Nanobody mutations against a UPF0125 protein

The target is UPF0125 protein CMF25_04780 from Gammaproteobacteria.

Target sequence: MMKIEVVYALPDEQTLLSVEVPEKCSVLDGVKMSGILERYPELDGEALSVGIFSQAVRKPEDAWLNEGDRIEIYRPLIKDPKAERKKRAAAKAKEAESKAKSDD

Starting nanobody (the binder), numbered sequentially like the target: QVQLVESGGGLVQPGGSLRLSCAASRSLEDLAAVGWYRQAPGKERESVASHLRYALPLYADSVKGRFTISRDNAKNTVYLQMNSLKPEDTAVYYCTTLLRGSFDPSWGQGTQVTVSS

Folding the sequences together gives this model.
Amino acid sequence: MMKIEVVYALPDEQTLLSVEVPEKCSVLDGVKMSGILERYPELDGEALSVGIFSQAVRKPEDAWLNEGDRIEIYRPLIKDPKAERKKRAAAKAKEAESKAKSDD
Amino acid sequence: QVQLVESGGGLVQPGGSLRLSCAASRSLEDLAAVGWYRQAPGKERESVASHLRYALPLYADSVKGRFTISRDNAKNTVYLQMNSLKPEDTAVYYCTTLLRGSFDPSWGQGTQVTVSS
């Protein structure tokens, strides 16, 4: 077993999880074993944008983890009009209409 | 694509400090991550510091507590403050960035840091 970390950061929240994984473990399996996907429904385990030490991992299912690695989950690019519609309908109870300046 | 230009390297005595700068040709807000790597003669390039947008920085164990990565979004510049320098820190230091939605990092040309008594 080896120890790895998984991080996902939003403008007002960061989740950093530590998890023990088998000595031969893919980046994708490390993400799944951490439980982070259950916490953030916007993350799709089959289309993750991830990296290690600021270097993107193209195929997380085929890349192997090393002891002490931190898997970085990058925020999805949200250009989906449906997602915007849902946000209008559901989230305006909390008053956050301000157009968050997008990062892209 | 992002063009990166490092500066601030030089010769310094052990225990000294340097501040490296990395000027980016794009807004830092377009980047998923920024980082610093280094390569000593005859060795492979190794990680030094990483900064995900909105996350706390991550550092290699060998530099933790001595180096600090930071950003100035108004100047589109990333910094590496290096304190308590050791001869083992001697290397060419490279700035790297990852544009959101890209798999291909951008790299600067590197700046030489030499720590010698």
């Amino acid at each position: 077993m080896m120890k790895i970390e998984v991080v996902y950061a939003l403008p007002d929240e960061q989740t950093l999880l530590s998890v023990e994984v088998p000595e031969k473990c893919s980046v994708l399996d490390g993400v799944k074993m951490s439980g982070i996907l259950e916490r953030y429904p916007e993350l799709d385990g089959e289309a993750l944008s991830v990296g290690i030490f600021s270097q993107a991992v193209r195929k997380p299912e085929d890349a192997w983890l090393n002891e002490g690695d931190r898997i970085e989950i990058y925020r999805p690019l949200i250009k989906d009009p449906k997602a915007e519609r849902k946000k209008r309908a559901a989230a305006k109870a909390k008053e956050a209409e301000s157009k968050a300046k997008s990062d892209d | 694509q992002v063009q990166l230009v490092e500066s601030g390297g030089g010769l310094v005595q052990p225990g000294g400090s340097l501040r490296l700068s990395c000027a980016a040709s794009r807004s830092l807000e377009d980047l998923a991550a920024v980082g610093w790597y280094r390569q000593a003669p005859g060795k492979e390039r190794e990680s030094v510091a990483s900064h995900l947008r909105y996350a706390l920085p991550l550092y290699a164990d060998s530099v933790k507590g001595r180096f600090t990565i930071s950003r100035d979004n108004a100047k589109n510049t990333v910094y590496l403050q290096m304190n308590s320098l050791k001869p083992e820190d001697t290397a060419v230091y490279y700035c790297t960035t990852l544009l959101r939605g890209s798999f291909d990092p951008s790299w600067g040309q590197g700046t030489q840091v030499t720590v010698s008594s």

All structures and binding effects here are computed predictions, not measurements.

1. The starting design is the first baseline. Binder Glu29 has no stable target contact, Ala33 rests against target Ser54, and Leu58 lies on target Phe53 and Arg70. True or false: a variant with Glu29Gly, Ala33Tyr and Leu58Lys is predicted to outperform the baseline. Result: False, it would fall far behind. No reliable binding pose emerges. Tyrosine may crowd the interface and lysine may repel target Arg70, but the three effects cannot be separated.

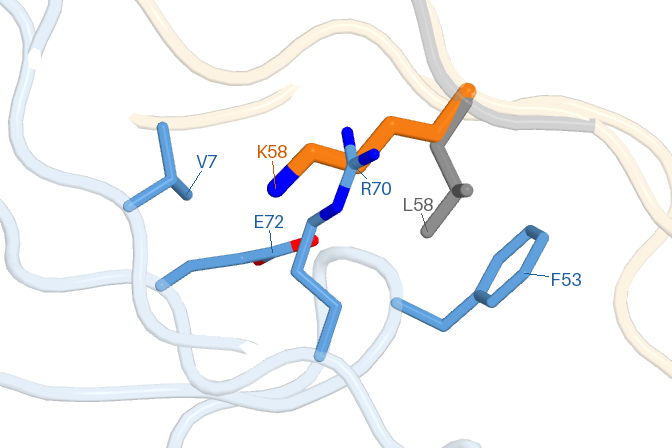
Leu58Lys, laid onto the earlier pose near target Phe53 and Arg70, with the old side chain gray, the new one orange and target residues blue. The close-ups each come from a single predicted structure, whose polar contacts are dashed; a bond that most other predictions lack is treated as absent in the text.

2. In CDR1, binder Ala32 touches target Tyr74. Would Ala32Asn make a stronger or a weaker candidate? Result: Neither; it seems equivalent in the prediction, and the baseline stays. Asparagine keeps the contact, and binder Leu52 now reaches target Val7. The amide finds no hydrogen bond partner on the target, which may explain the tie.

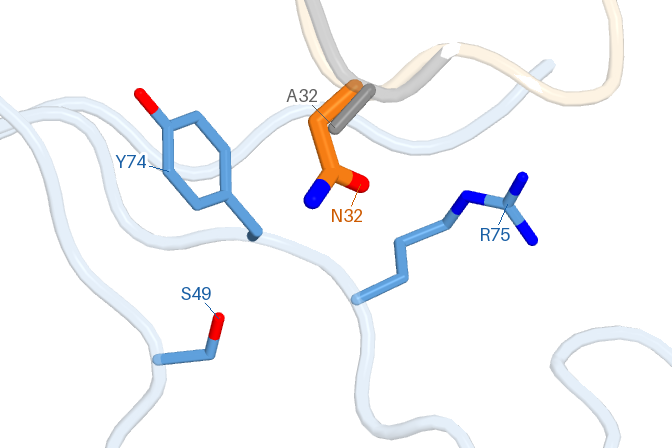
Ala32Asn beside target Ser49, Tyr74 and Arg75.

3. Binder Val34, in CDR1, makes a backbone hydrogen bond to target Ser54. How would you rate Val34Ser for binding? Result: Most likely beneficial, by the prediction, and it becomes the baseline. The bond persists, binder Leu52 meets target Val7, and binder Arg100 bonds to the backbone of target Arg75. The smaller side chain may let neighboring loops settle, an indirect effect.

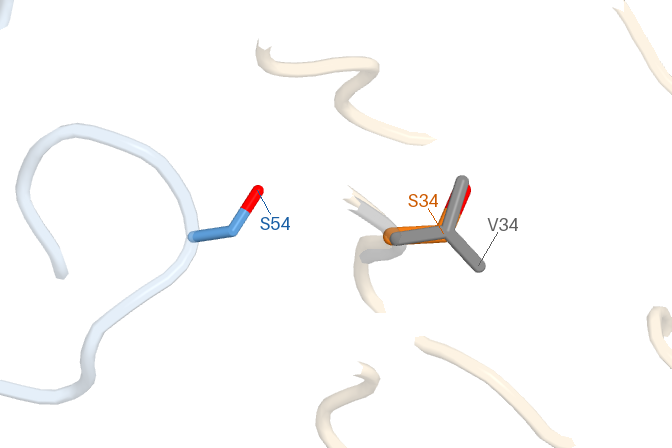
Val34Ser beside target Ser54.

4. In CDR3, binder Asp104 forms a salt bridge with target Arg58. What happens to affinity with Asp104Gln? Result: Predicted affinity falls sharply, and the model finds no dependable pose. Glutamine can form hydrogen bonds but is uncharged, so pairing with this arginine probably calls for an acid.

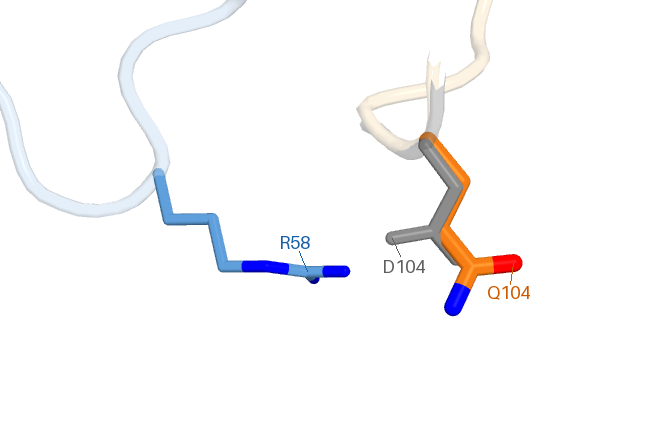
Asp104Gln, laid onto the earlier pose near target Arg58.

5. Binder Phe103, also in CDR3, lies against target Val57 and Arg58. True or false: Phe103Pro would outperform the baseline. Result: False, it is predicted to underperform. Proline retains only the Arg58 contact. Losing the aromatic surface or constraining the backbone may be costly in this version of the loop.

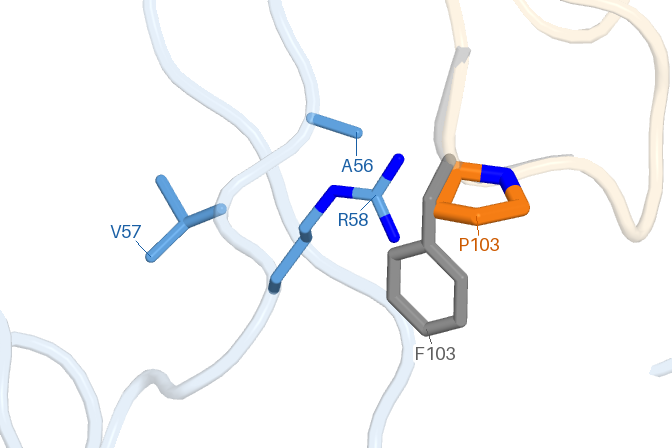
Phe103Pro near target Ala56, Val57 and Arg58.

6. Binder Pro105, in CDR3, sits against target Gln55. Would Pro105Lys be a stronger or a weaker candidate? Result: Much weaker, the prediction suggests, with no trustworthy pose. A long, positively charged side chain may fit poorly against this target loop, which also carries Arg58.

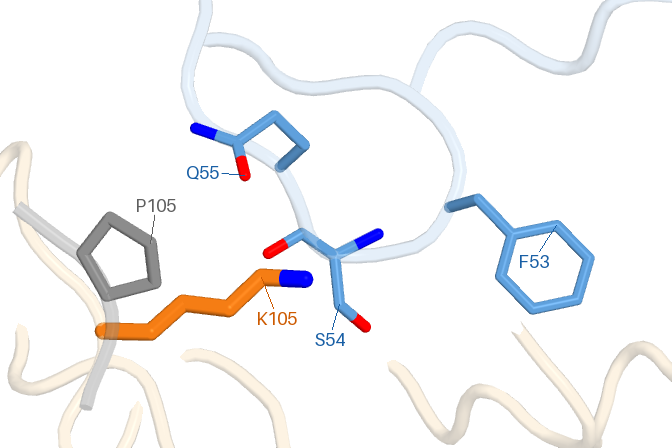
Pro105Lys near target Phe53, Ser54 and Gln55.

7. In CDR2, binder Ala55 only grazes target Val7, Ala9 and Gln14. Rate Ala55Ser as a change to binding. Result: Harmful, most likely, in the model. Serine makes the same faint contacts, while binder Arg100 loses its bond to the backbone of target Arg75. A hydroxyl may suit this partly nonpolar patch less well, though the local contacts reveal little.

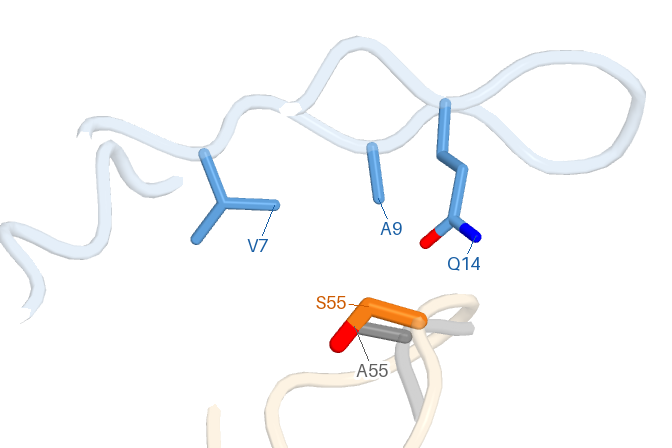
Ala55Ser near target Val7, Ala9 and Gln14.

8. Binder Ala33, in CDR1, rests against target Ser54. What does Ala33Phe do to affinity? Result: Computed affinity drops steeply, and no convincing pose remains. Together with the tyrosine variant in step 1, this suggests that there is too little room here for an aromatic ring.

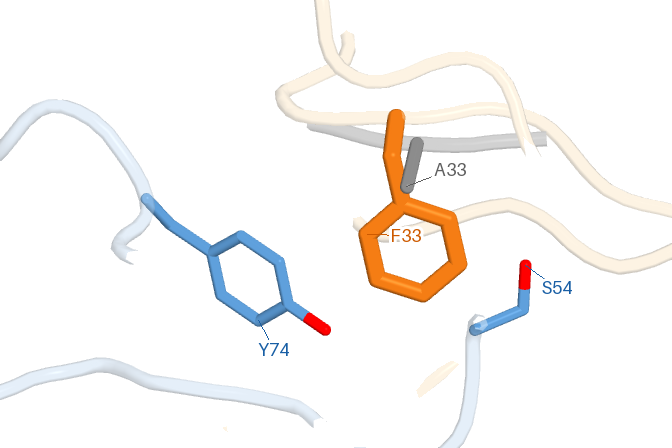
Ala33Phe near target Ser54 and Tyr74.

9. In CDR2, binder Leu52 contacts target Val7, Glu72 and Tyr74, Leu56 makes a backbone hydrogen bond to target Gln14, and Pro57 brushes target Arg70. True or false: combining Leu52Tyr, Leu56Ser and Pro57Tyr would beat the baseline. Result: False, it is predicted to do far worse. The model cannot place the binder with confidence. Added bulk or an altered loop shape could be responsible, but no single mutation can be blamed.

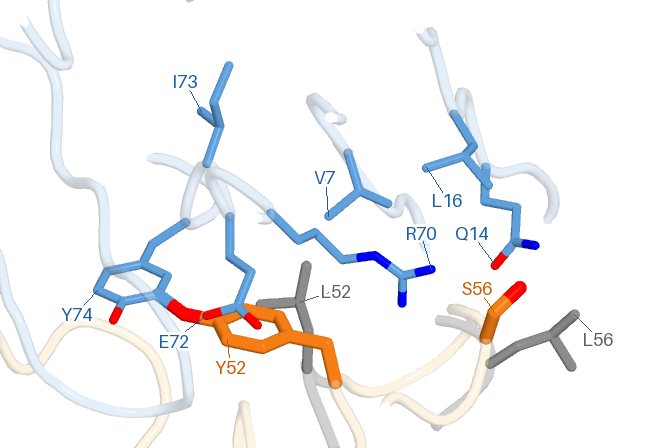
Leu52Tyr and Leu56Ser near target Val7, Gln14, Arg70, Glu72 and Tyr74.

10. Binder Pro105 still sits against target Gln55. Would Pro105Asn be a stronger or a weaker candidate? Result: Stronger, it seems from the prediction, and it becomes the baseline. Asparagine keeps that contact and hydrogen bonds to the backbone of target Ser54 and Ala56. This apparently outweighs losses elsewhere, including the bonds from binder Leu56 to target Gln14 and binder Thr96 to target Gln55. A short, neutral amide seems to fit where lysine does not.

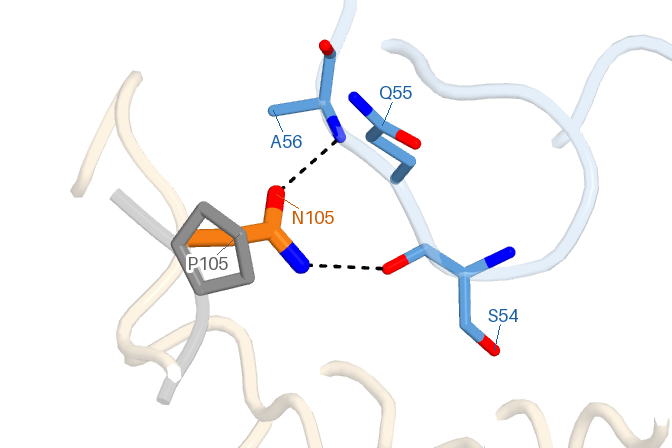
Pro105Asn beside target Ser54, Gln55 and Ala56.

11. In CDR3, binder Arg100 touches target Leu77, bonds to the backbone of target Pro76 and lies near the like-charged target Arg75. How does Arg100Tyr rate? Result: Most likely neutral for predicted binding, so the baseline stays. Tyrosine lies against target Arg75 and Leu77, while binder Tyr54 loses contact with Arg75. Relief from charge repulsion may offset the lost hydrogen bond.

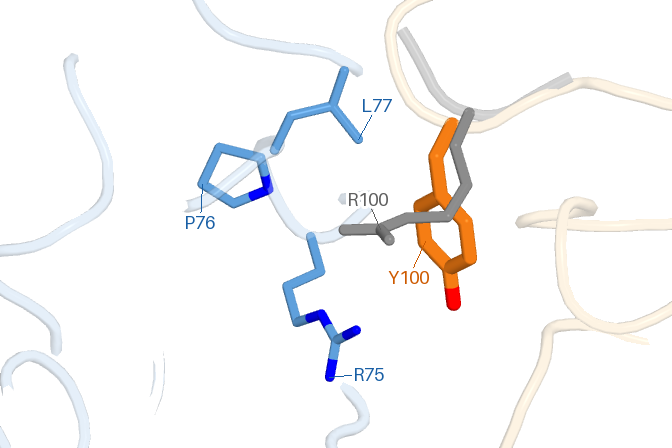
Arg100Tyr beside target Arg75, Pro76 and Leu77.

12. Binder Gly101, in CDR3, scarcely reaches target Leu77. What happens to affinity with Gly101Leu? Result: Predicted affinity falls. Leucine does pack against target Leu77, and the bonds to target Gln14 and Gln55 return, but binder Arg100 loses its bond to target Pro76 and binder Ala33 leaves target Tyr74. The loop may depend on glycine's small size or flexibility.

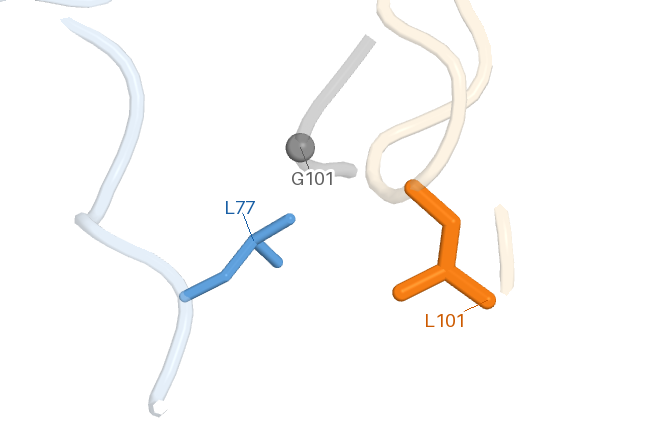
Gly101Leu beside target Leu77.

13. Binder Leu58 lies on target Phe53 and Arg70, Phe103 now only skims target Leu48, Ala56 and Arg58, and Asp104 pairs with target Arg58. True or false: Leu58Phe, Phe103Pro and Asp104Glu together would outperform the baseline. Result: True, the variant is predicted to outperform it, and all three carry forward. Phe58 keeps both contacts, Pro103 meets target Arg58, and Glu104 preserves the salt bridge. Binder His51 and Leu56 gain backbone bonds to target Ser54 and Gln14, respectively, while binder Ser50 loses its bonds to target Ser54 and Glu72. An aromatic ring plausibly suits target Phe53 and Arg70, but the credit belongs to the set. Phe103Pro alone hurts in step 5, so its surroundings may matter, or its partners may compensate.

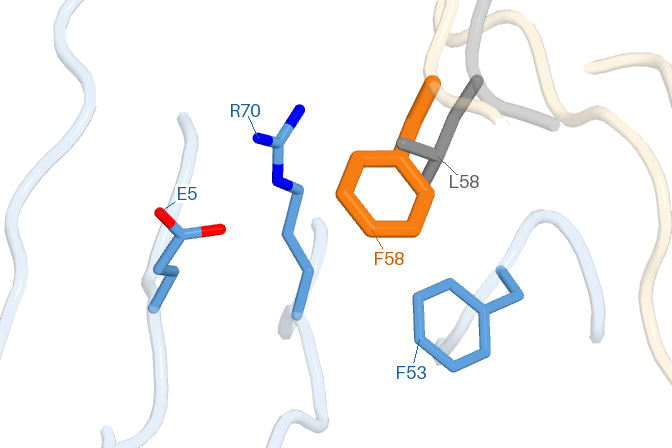
Leu58Phe near target Glu5, Phe53 and Arg70.

14. In CDR3, binder Leu98 nestles against target Ala56 and Tyr74. Is Leu98Met a stronger or a weaker candidate? Result: Far weaker, the model suggests. Methionine keeps both contacts and adds target Gln55, yet binder Arg100 loses its bond to target Pro76. Leucine's branched shape may position the loop better, although the contacts hardly explain so large a drop.

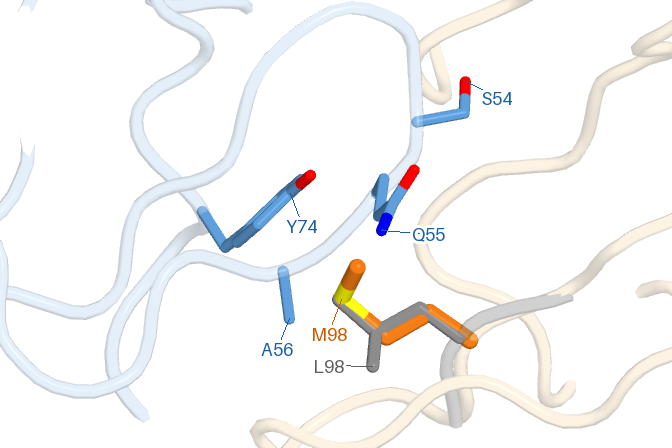
Leu98Met among target Ser54, Gln55, Ala56 and Tyr74.

15. Binder Arg53 and Arg100 both lie near target Arg75, and Arg100 also contacts target Pro76 and Leu77. Binder Tyr54, in CDR2, covers target Ala9, Leu10, Pro11 and Arg75. Rate the combination of Arg53Asp, Tyr54Arg and Arg100Glu. Result: Most likely harmful to predicted binding. Both acids form salt bridges with target Arg75, but position 100 gives up its other contacts. Arg54 packs only against target Leu10 and Pro11 and brings a new positive charge near Arg75. These costs may outweigh the bridges, whose separate value is untested.

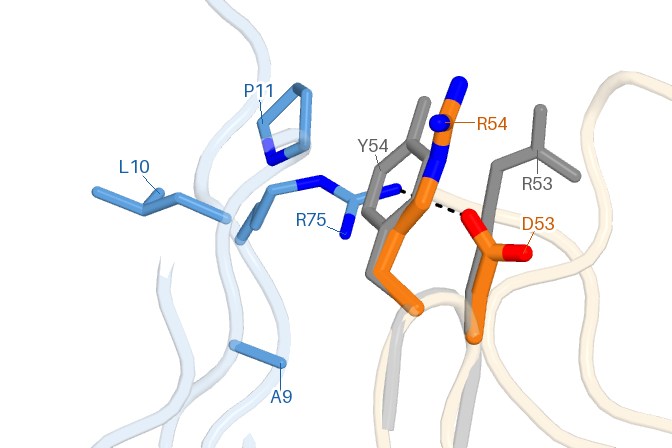
Tyr54Arg and Arg53Asp near target Ala9, Leu10, Pro11 and Arg75.

16. Binder Tyr54 still covers target Ala9, Leu10, Pro11 and Arg75. What happens to affinity with Tyr54Phe? Result: Computed affinity holds steady, and the baseline keeps tyrosine. Phenylalanine preserves these contacts, and binder Arg100 now packs against target Arg75. The hydroxyl appears dispensable.

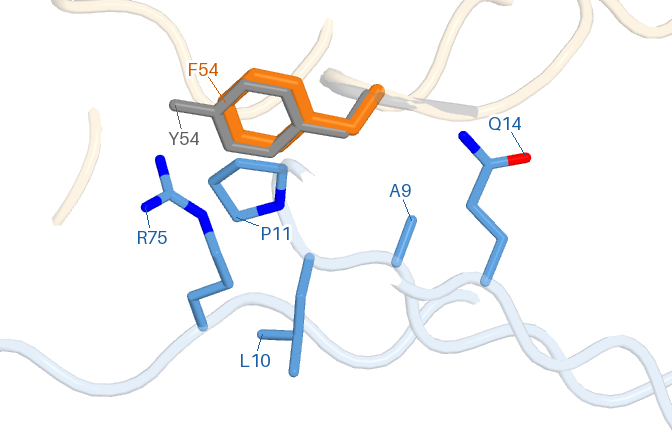
Tyr54Phe near target Ala9, Leu10, Pro11, Gln14 and Arg75.

17. Binder Tyr54 starts from the same contacts. True or false: Tyr54Gly would outperform the baseline. Result: False, it is predicted to underperform by a wide margin. Glycine makes only glancing contact with target Ala9, Leu10 and Gln14, and binder Arg100 loses its bond to target Pro76. Set beside step 16, this points to the ring as an anchor.

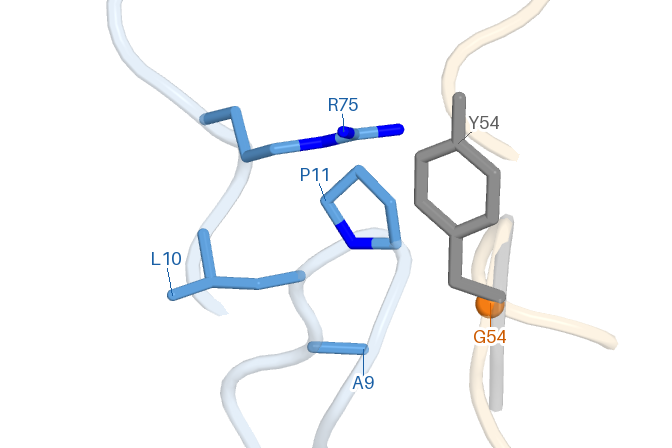
Tyr54Gly near target Ala9, Leu10, Pro11 and Arg75.

18. Binder Tyr54 covers that same patch, Phe58 lies on target Phe53 and Arg70, and Gly101 grazes target Leu77. Would Tyr54Arg, Phe58Leu and Gly101Ala make a stronger or a weaker candidate? Result: Much weaker, according to the prediction. Arg54 packs only against target Pro11 and sits near the like-charged target Arg75, while Leu58 and Ala101 keep their predecessors' contacts. Binder Ser50 regains hydrogen bonds, but binder His51, Leu52 and Arg100 each lose a contact. Removing the ring at position 54 is a plausible cause, though it is not isolated here.

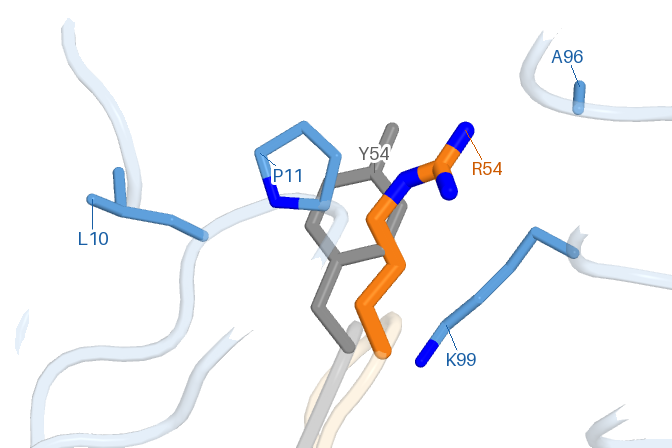
Tyr54Arg, with the old binder laid onto the new pose, near target Leu10, Pro11, Ala96 and Lys99.

The best design is the baseline from step 13, carrying Val34Ser, Leu58Phe, Phe103Pro, Asp104Glu and Pro105Asn. It is predicted to bind far better than the starting nanobody, with a confidently modelled interface.

Final sequence: QVQLVESGGGLVQPGGSLRLSCAASRSLEDLAASGWYRQAPGKERESVASHLRYALPFYADSVKGRFTISRDNAKNTVYLQMNSLKPEDTAVYYCTTLLRGSPENSWGQGTQVTVSS

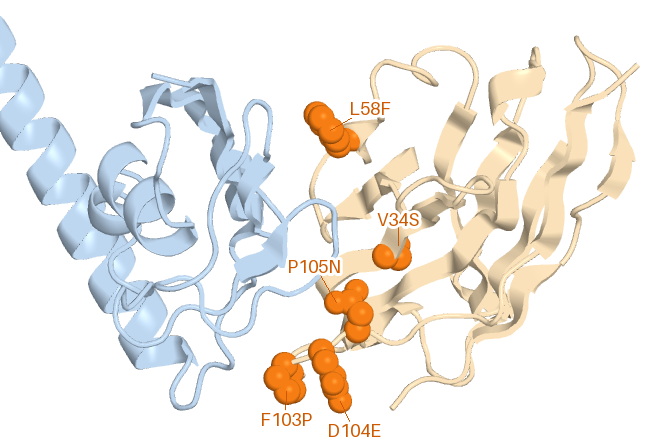
The final complex, with the target pale blue, the binder pale orange and the side chains that differ from the start as orange spheres.

Against this target, the predictions favor an aromatic ring at binder position 54 over target Ala9 to Pro11, leucine at 98 against target Ala56 and Tyr74, and an acid at 104 for target Arg58. Along the target loop from Phe53 to Ala56, they favor small residues at binder positions 33 and 34, and asparagine at 105 for backbone hydrogen bonds. Binder Leu52 and Phe58 supply further packing, although Phe58, like Pro103 and Glu104, is supported only in combination. Binder positions 32 and 100 tolerate some change.

The predictions disfavor aromatic bulk at binder position 33, loss of the ring at 54, serine at 55, methionine at 98, leucine at 101, glutamine at 104 and lysine at 105. Extra contacts or salt bridges do not by themselves improve predicted binding when existing interactions are lost in exchange.